Designing a nanobody against a Peptoniphilus carrier-like protein

How do you cover a greasy patch of protein while satisfying the polar groups scattered through it? That is the problem posed by this site on the putative Se/S carrier protein-like domain-containing protein from Peptoniphilus. Isoleucines and phenylalanines offer surface to bury, but they sit among lysines, a glutamate and exposed backbone, all of which need partners if they give up water.

The target sequence, which may be one domain of the protein: MLKYYLFTFESSNRAMKAELAVNDMDGVRLIPLLPKISAGCGLMMKCEVEKFDEVKNIFIKNNIEIAGIYSVGEDSEVLRII

The starting nanobody: QLQLQESGPGLVKPSETLSLTCTVSGGSVSSSNALWGWIRQPPGKGLEWIGHIVLGGITFYNPSLENRVTISVDTSKNQFSLKLSSVTAADTAVYYCARLRYTGGFRVSVVVRGQGTLVTVSS

In silico complex, binder last:
């Protein structure tokens, strides 16, 4: 059972650009990097499951650079998607 | 050795759906970390990424095509497929199925590619 998705970034500048691109979208916010995840900056974007397709499309369309995508299950299992 | 082979009609009428299948041999379409996708090359133009699917059914589509693209996997036949709806002459191209890998963000590169199949959209 899937709780949410996480996007990681190479830098804080890229994380800020991502936040601007999703501007005011419910269910999407920046959070501190989880201990299990290695990335270029200390921020990730948490994305509720129902918003994932919309956020993917926004990022691809606007050339938002991400480092990876992870899924988080109800058992807190973290799996890398990209 | 992993091998990919495209199959499907080479001629499609305008407004209809282009449908292609890729048969995977020498490996499994369910392989972990597998990225299965479609690219095309219109006459006289460069390669264009159409989309891809990762294990678990998550799809990524070229935004210029996303309203018309469906990529799916049939694990029982070890195949994945492309459907491109409402085609026009602009969709005439050589279509390739491929195993891809991520090279940064959403960017991908080809690990293994099929021979390609020409699909012509014409009355």
């Amino acid at each position: 059972m899937l709780k949410y998705y996480l996007f990681t970034f190479e830098s804080s500048n890229r994380a800020m650009k991502a936040e601007l691109a999703v501007n005011d979208m419910d269910g999407v916010r920046l959070i501190p990097l989880l201990p299990k995840i290695s990335a270029g900056c200390g921020l990730m974007m948490k994305c509720e499951v129902e918003k994932f397709d919309e956020v993917k499309n926004i990022f691809i369309k606007n050339n938002i650079e991400i480092a990876g995508i992870y899924s988080v299950g109800e058992d807190s299992e973290v799996l890398r998607i990209i | 050795q992993l091998q990919l082979q495209e199959s499907g009609p080479g001629l499609v009428k305008p407004s209809e759906t282009l449908s292609l299948t890729c048969t995977v041999s020498g490996g499994s379409v369910s392989s972990s970390n597998a990225l299965w996708g479609w690219i095309r090359q219109p006459p006289g133009k460069g390669l264009e990424w159409i989309g891809h699917i990762v294990l678990g059914g998550i799809t990524f589509y070229n935004p210029s095509l996303e309203n018309r693209v469906t990529i799916s996997v049939d694990t029982s036949k070890n195949q994945f497929s492309l459907k491109l709806s409402s085609v026009t002459a602009a969709d005439t191209a050589v279509y390739y199925c491929a195993r891809l890998r991520y090279t940064g963000g959403f960017r991908v590169s080809v690990v293994v590619r099929g021979q390609g199949t020409l699909v012509t959209v014409s009355s």

All structures and binding changes here are computed predictions, unconfirmed by measurement. Residues are numbered sequentially along each chain, not by an antibody scheme.

At the start, the binder meets the target mainly through two loops, CDR2 and CDR3, while its framework residue P63 rests against target I60 and K61. In each step, a script makes one or more substitutions in the baseline, the best design so far.

Step 1. Variant F106->I gives a predicted affinity loss. In CDR3, the binder's F106 nestles among target F59, I60, I66, I69 and I82. With isoleucine there, the nanobody cannot be placed reliably on the target. Isoleucine is hydrophobic too, so this cluster probably needs the reach and flat face of the ring. F106 stays.

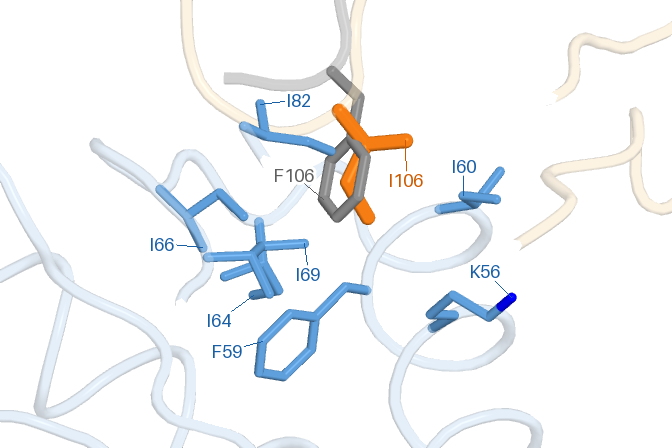
F106->I, with the old side chain gray, the new one orange and target residues, including F59, I60 and I66, blue. Here and below, any dashes link polar atoms that lie close in one sampled model; the text follows the consensus of the predictions, so the two can differ.

Step 2. For Y102->E, the computed binding outlook is likely negative. This CDR3 tyrosine lies against target I82, and the glutamate variant has no dependable bound structure. A charge is plausibly a poor replacement for a ring beside a hydrocarbon side chain. The baseline is unchanged.

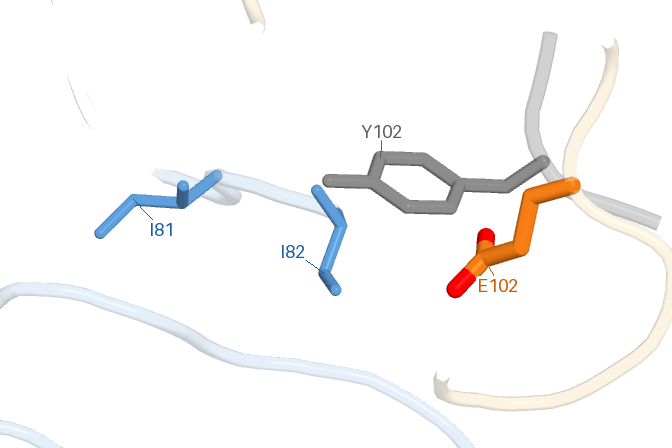
Y102->E beside target I81 and I82.

Step 3. F60->W seems to diminish predicted affinity sharply. The binder's F60, in CDR2, touches target K56 and I69. Tryptophan keeps the aromatic character, yet no convincing complex emerges, which suggests that its double ring fits this space poorly. It is dropped.

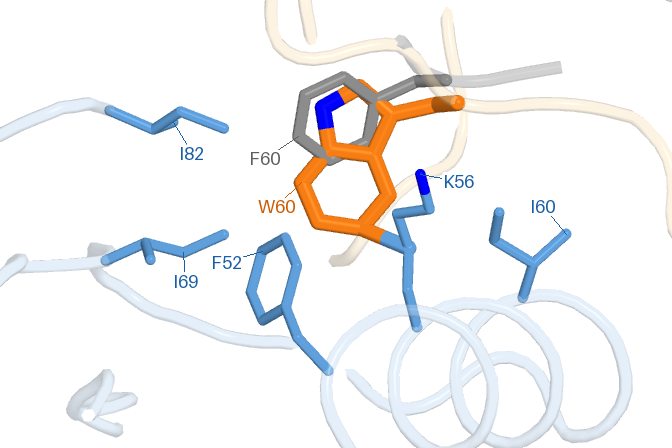
F60->W among target F52, K56, I60, I69 and I82.

Step 4. The variant combining T59->R, F106->S and R107->H shows a large predicted loss. In the baseline, T59 in CDR2 makes a backbone hydrogen bond to target K56, F106 fills the hydrophobic cluster, and R107 in CDR3 forms a salt bridge with target E65. The variant's placement is uncertain. Removing both a ring and a charge from CDR3 could be costly, but the blame cannot be divided, and none of the three is kept.

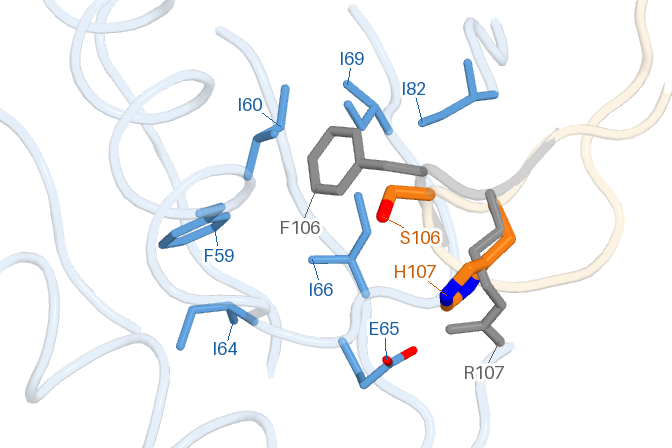
F106->S and R107->H, laid onto the earlier design's pose, near target F59, I60, E65 and I66.

Step 5. The modelled outlook for G105->M is likely negative. The binder's G105, in CDR3, hydrogen bonds to target I66, backbone to backbone, whereas methionine leaves the binding geometry unresolved. Having no side chain may be what lets glycine bend the loop and approach so closely. It stays.

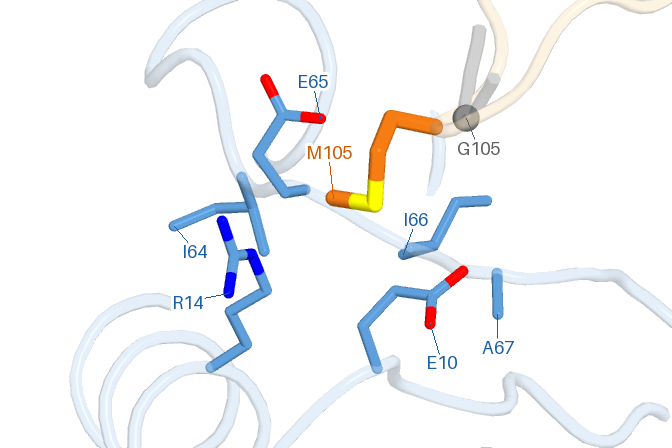
G105->M, laid onto the earlier design's pose, near target E65, I66 and A67.

Step 6. F60->H appears to weaken predicted binding greatly and is rejected. No trustworthy arrangement replaces the phenylalanine's contacts with target K56 and I69. Histidine is smaller and more polar, and tryptophan is larger, so the position seems sensitive to both shape and polarity.

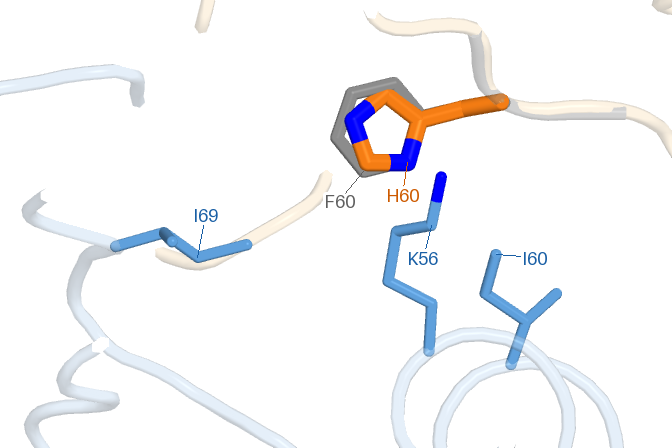
F60->H, laid onto the earlier design's pose, with target K56, I60 and I69.

Step 7. Variant G105->A brings a predicted loss. The complex is again poorly defined, so the backbone bond to target I66 cannot be traced. Alanine adds only a methyl group, which strengthens the inference that this spot needs glycine's compactness or flexibility. The baseline holds.

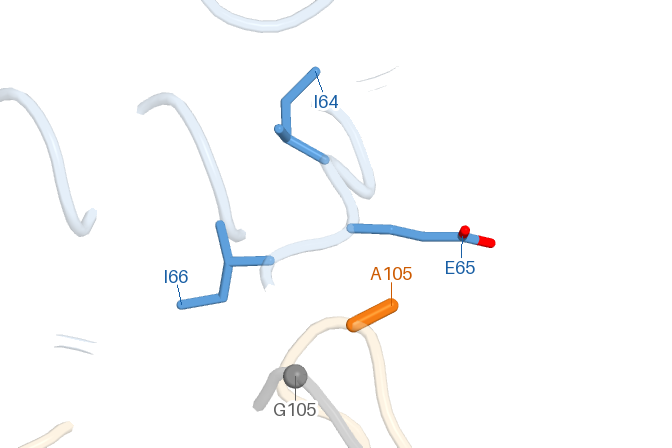
G105->A beside target I64, E65 and I66.

Step 8. For T59->D, the predicted outlook is unfavorable. The binder's threonine makes a backbone hydrogen bond to target K56, and the aspartate variant settles into no clear position. Aspartate could in principle make the same bond, so the contacts do not explain this result. T59 remains.

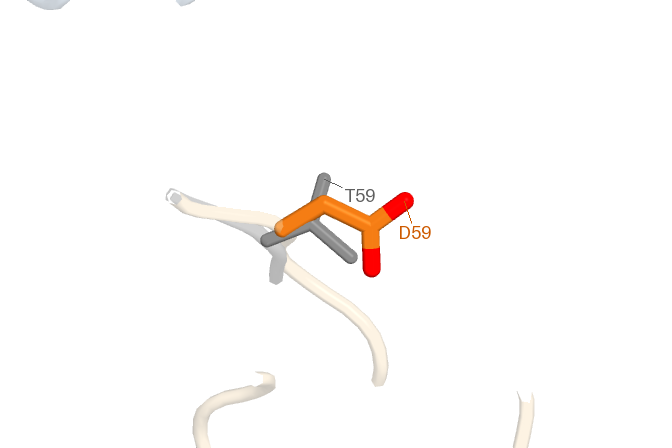
T59->D, with no target residue close enough to be drawn.

Step 9. I58->Y seems to enhance predicted affinity. This CDR2 isoleucine sits against target Y5, F52 and I81. Tyrosine keeps those contacts and adds a hydrogen bond to target Y5. The likely advantage is a double match, with a ring for the nonpolar neighbors and a hydroxyl for a polar partner. This design becomes the baseline.

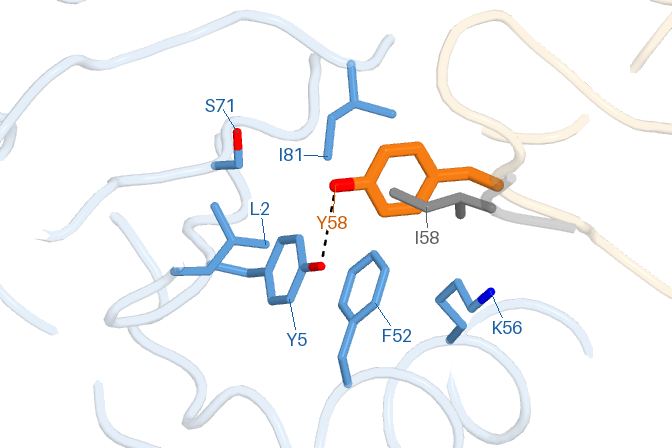
I58->Y with target residues including Y5, F52 and I81.

Step 10. Together, Y58->L, G104->K and F106->I give a large predicted loss. Leucine lacks the tyrosine's hydroxyl, lysine adds bulk where CDR3 only grazes target E65, and isoleucine takes the ring out of the hydrophobic cluster. The new contacts cannot be read with confidence. F106->I is unfavorable alone in step 1, but the others' share is unknown. All are discarded.

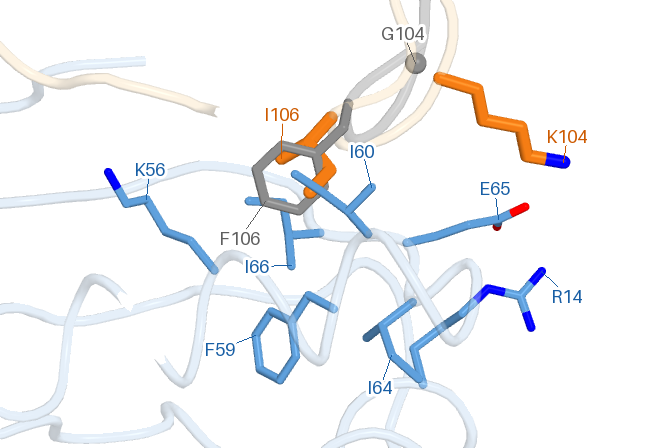
F106->I and G104->K near target R14, F59, I60, E65 and I66.

Step 11. For G56->I, G57->S and R101->E, the computed outlook is likely positive. The first two are in CDR2 and the third is in CDR3, and none touches the target consistently before or after. Elsewhere, binder L55 gains contact with target I81, while framework W49 loses contact with target I60. The loops may sit differently, but the cause is unclear and no single substitution earns the credit. All three join the baseline.

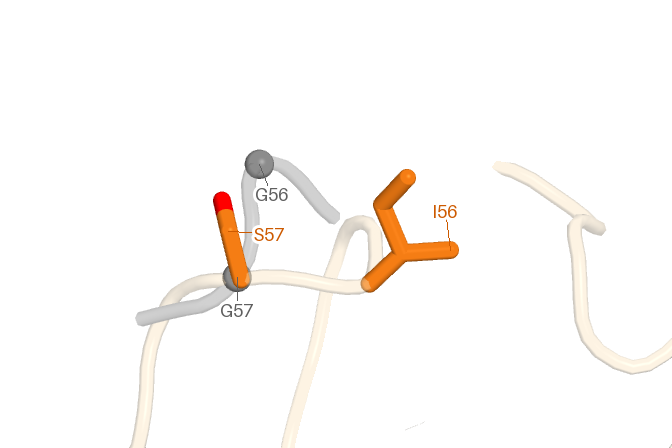
G56->I and G57->S, with the old binder laid onto the new pose and no target residue near enough to draw.

Step 12. L35->V appears to strengthen predicted binding and is carried forward. Neither side chain at this CDR1 position makes lasting contact with the target, but binder V54 now leans on target I82. The effect is presumably indirect, perhaps because the smaller valine lets CDR2 shift.

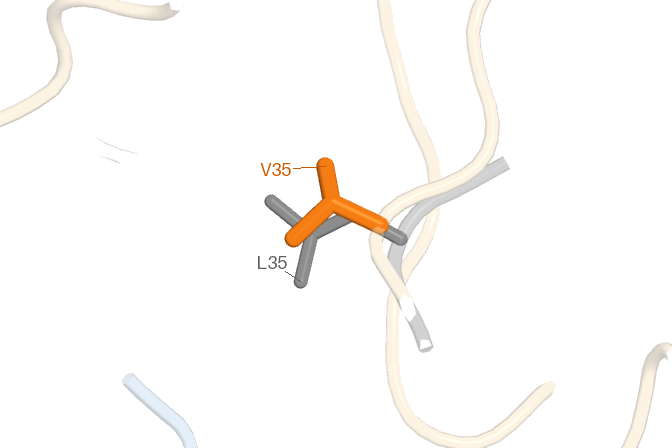
L35->V, with no target residue within drawing distance.

Step 13. The variant with T59->P, Y61->W and G105->I suffers a large predicted loss and has no credible bound arrangement. In the baseline, T59 bonds to target K56, Y61 in CDR2 just brushes target I60, and G105 now makes backbone hydrogen bonds to target E65 as well as I66. Proline removes a backbone NH and isoleucine restricts a flexible position, so either could disturb those bonds, though the effects are not separated. None is kept.

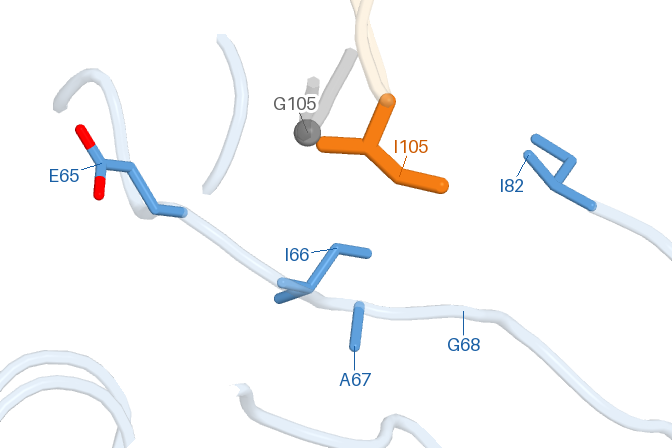
G105->I near target E65, I66, A67 and I82.

Step 14. The modelled outlook for F60->R is strongly negative. By now the binder's F60 is surrounded by target K56, I60, I69 and I82, and the arginine variant cannot be positioned with any certainty. A positive charge among isoleucines and beside a lysine is probably expensive. F60 stays.

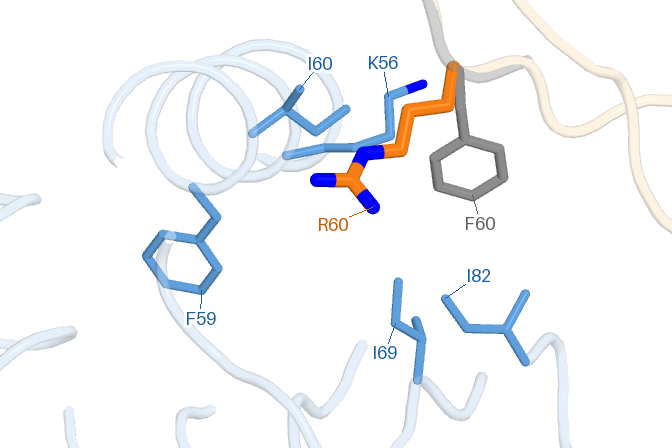
F60->R, laid onto the earlier design's pose, among target K56, I60, I69 and I82.

Step 15. G105->W seems to diminish predicted affinity severely. Tryptophan lies against target E65 and I66, but the backbone hydrogen bonds that glycine makes to those same residues disappear. The added packing apparently cannot repay their loss, and the baseline keeps its glycine.

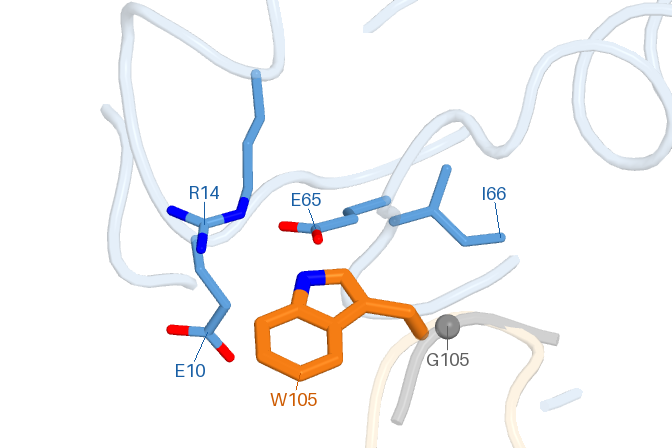
G105->W with target E10, R14, E65 and I66.

Step 16. Variant Y102->H comes out at about parity in predicted affinity. Histidine rests on target I82 as tyrosine does, while binder V54 moves its contact from target I82 to I81. A modest ring seems sufficient here, even a fairly polar one. With no clear gain, Y102 remains.

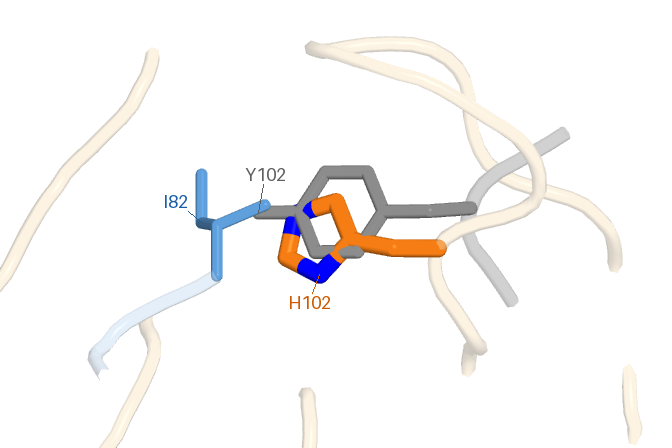
Y102->H beside target I82.

Step 17. For F60->D, G105->I and F106->I together, the computed outlook is very poor, and no well-defined complex appears. The set removes both rings that meet target I60, I69 and I82, along with the glycine that bonds to target E65 and I66. Any of these changes could contribute, and all are dropped.

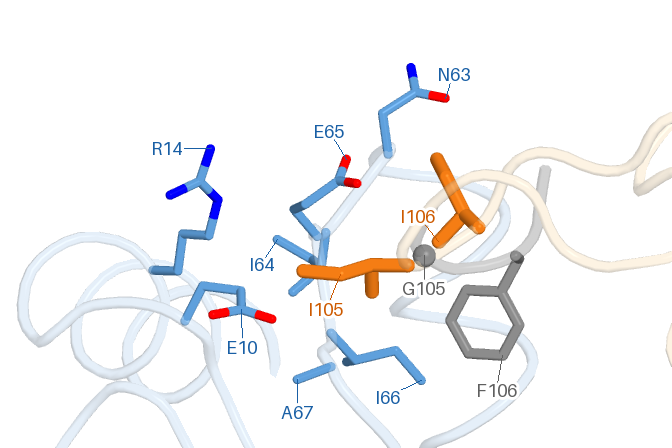
F106->I and G105->I, laid onto the earlier design's pose, near target I64, E65 and I66.

Step 18. Y102->W appears to reduce predicted affinity. Tryptophan still touches target I82, but binder V54 no longer does. Histidine loses that V54 contact too, although it gains another in exchange, so the contacts are only a partial explanation. The bulkier ring may crowd its neighbors. The baseline stands.

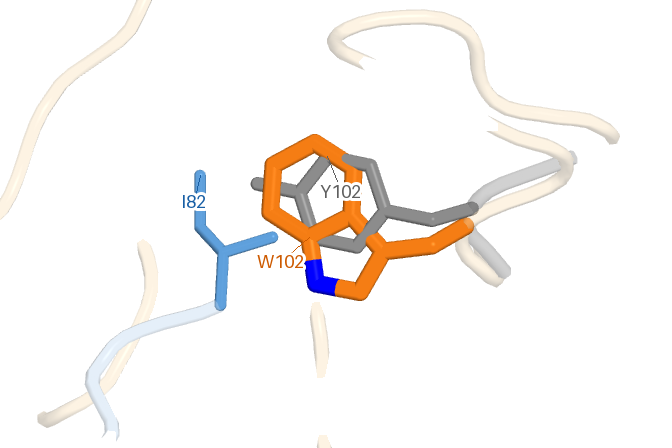
Y102->W beside target I82.

Step 19. Variant G105->I, now on its own, gives a large predicted loss and is rejected. Isoleucine reaches target I66, A67 and I82, but the backbone bonds to target E65 and I66 are gone. Binder F106 also loses touch with target I82, and binder R107 loses its salt bridge to target E65. One added side chain seems to displace the surrounding stretch of CDR3.

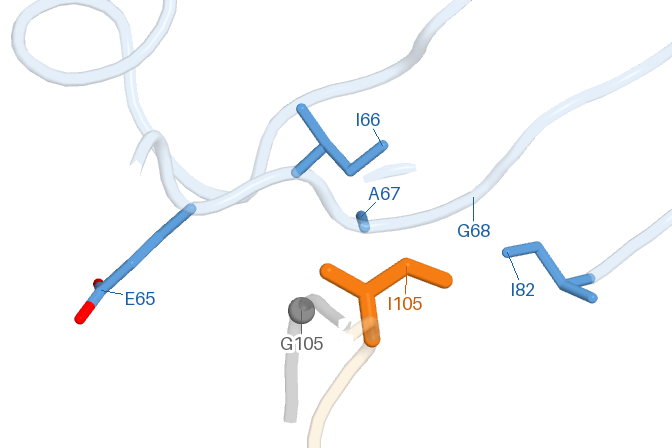
G105->I with target E65, I66, A67, G68 and I82.

The best design is the baseline from step 12, carrying L35->V, G56->I, G57->S, I58->Y and R101->E. It is predicted to bind far better than the start, with moderate confidence in the modelled interface.

Its sequence: QLQLQESGPGLVKPSETLSLTCTVSGGSVSSSNAVWGWIRQPPGKGLEWIGHIVLISYTFYNPSLENRVTISVDTSKNQFSLKLSSVTAADTAVYYCARLEYTGGFRVSVVVRGQGTLVTVSS

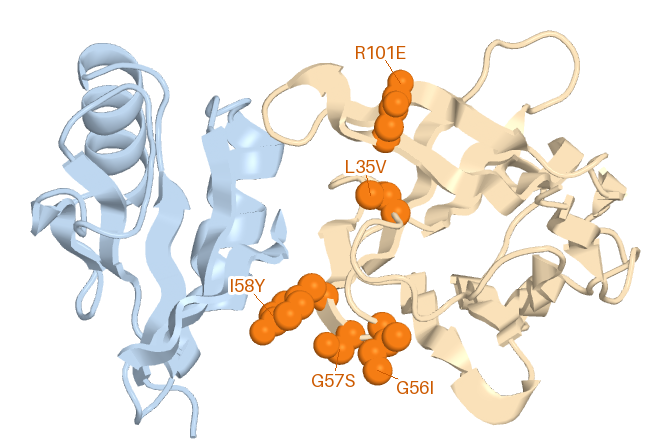
The whole final complex, with the target pale blue, the binder pale orange and side chains that differ from the start as orange spheres.

So what does this target want from a binder? The predictions favor phenylalanine at binder positions 60 and 106, covering the hydrophobic surface around target I60, I69 and I82. They favor glycine at 105, where the backbone bonds to target E65 and I66, and tyrosine at 58, which combines packing with a hydrogen bond to target Y5. At binder position 102, a single ring, tyrosine or histidine, suits target I82.

Around that core, binder T59 bonds to target K56 and binder R107 pairs with target E65, while the binder's V54, L55, P63 and W49, back in contact in the final model, add packing. Most of these supporting residues are not tested alone. Positions with no direct contact also deserve attention, since valine at binder position 35 improves the prediction, as do the substitutions at 56, 57 and 101 as a group.

The predictions argue against adding a side chain at binder position 105, changing the ring at 60, removing the ring at 106, or placing aspartate at 59 or glutamate or tryptophan at 102. Extra hydrophobic bulk is not enough here: they favor rings that fit closely and leave the backbone hydrogen bonds intact.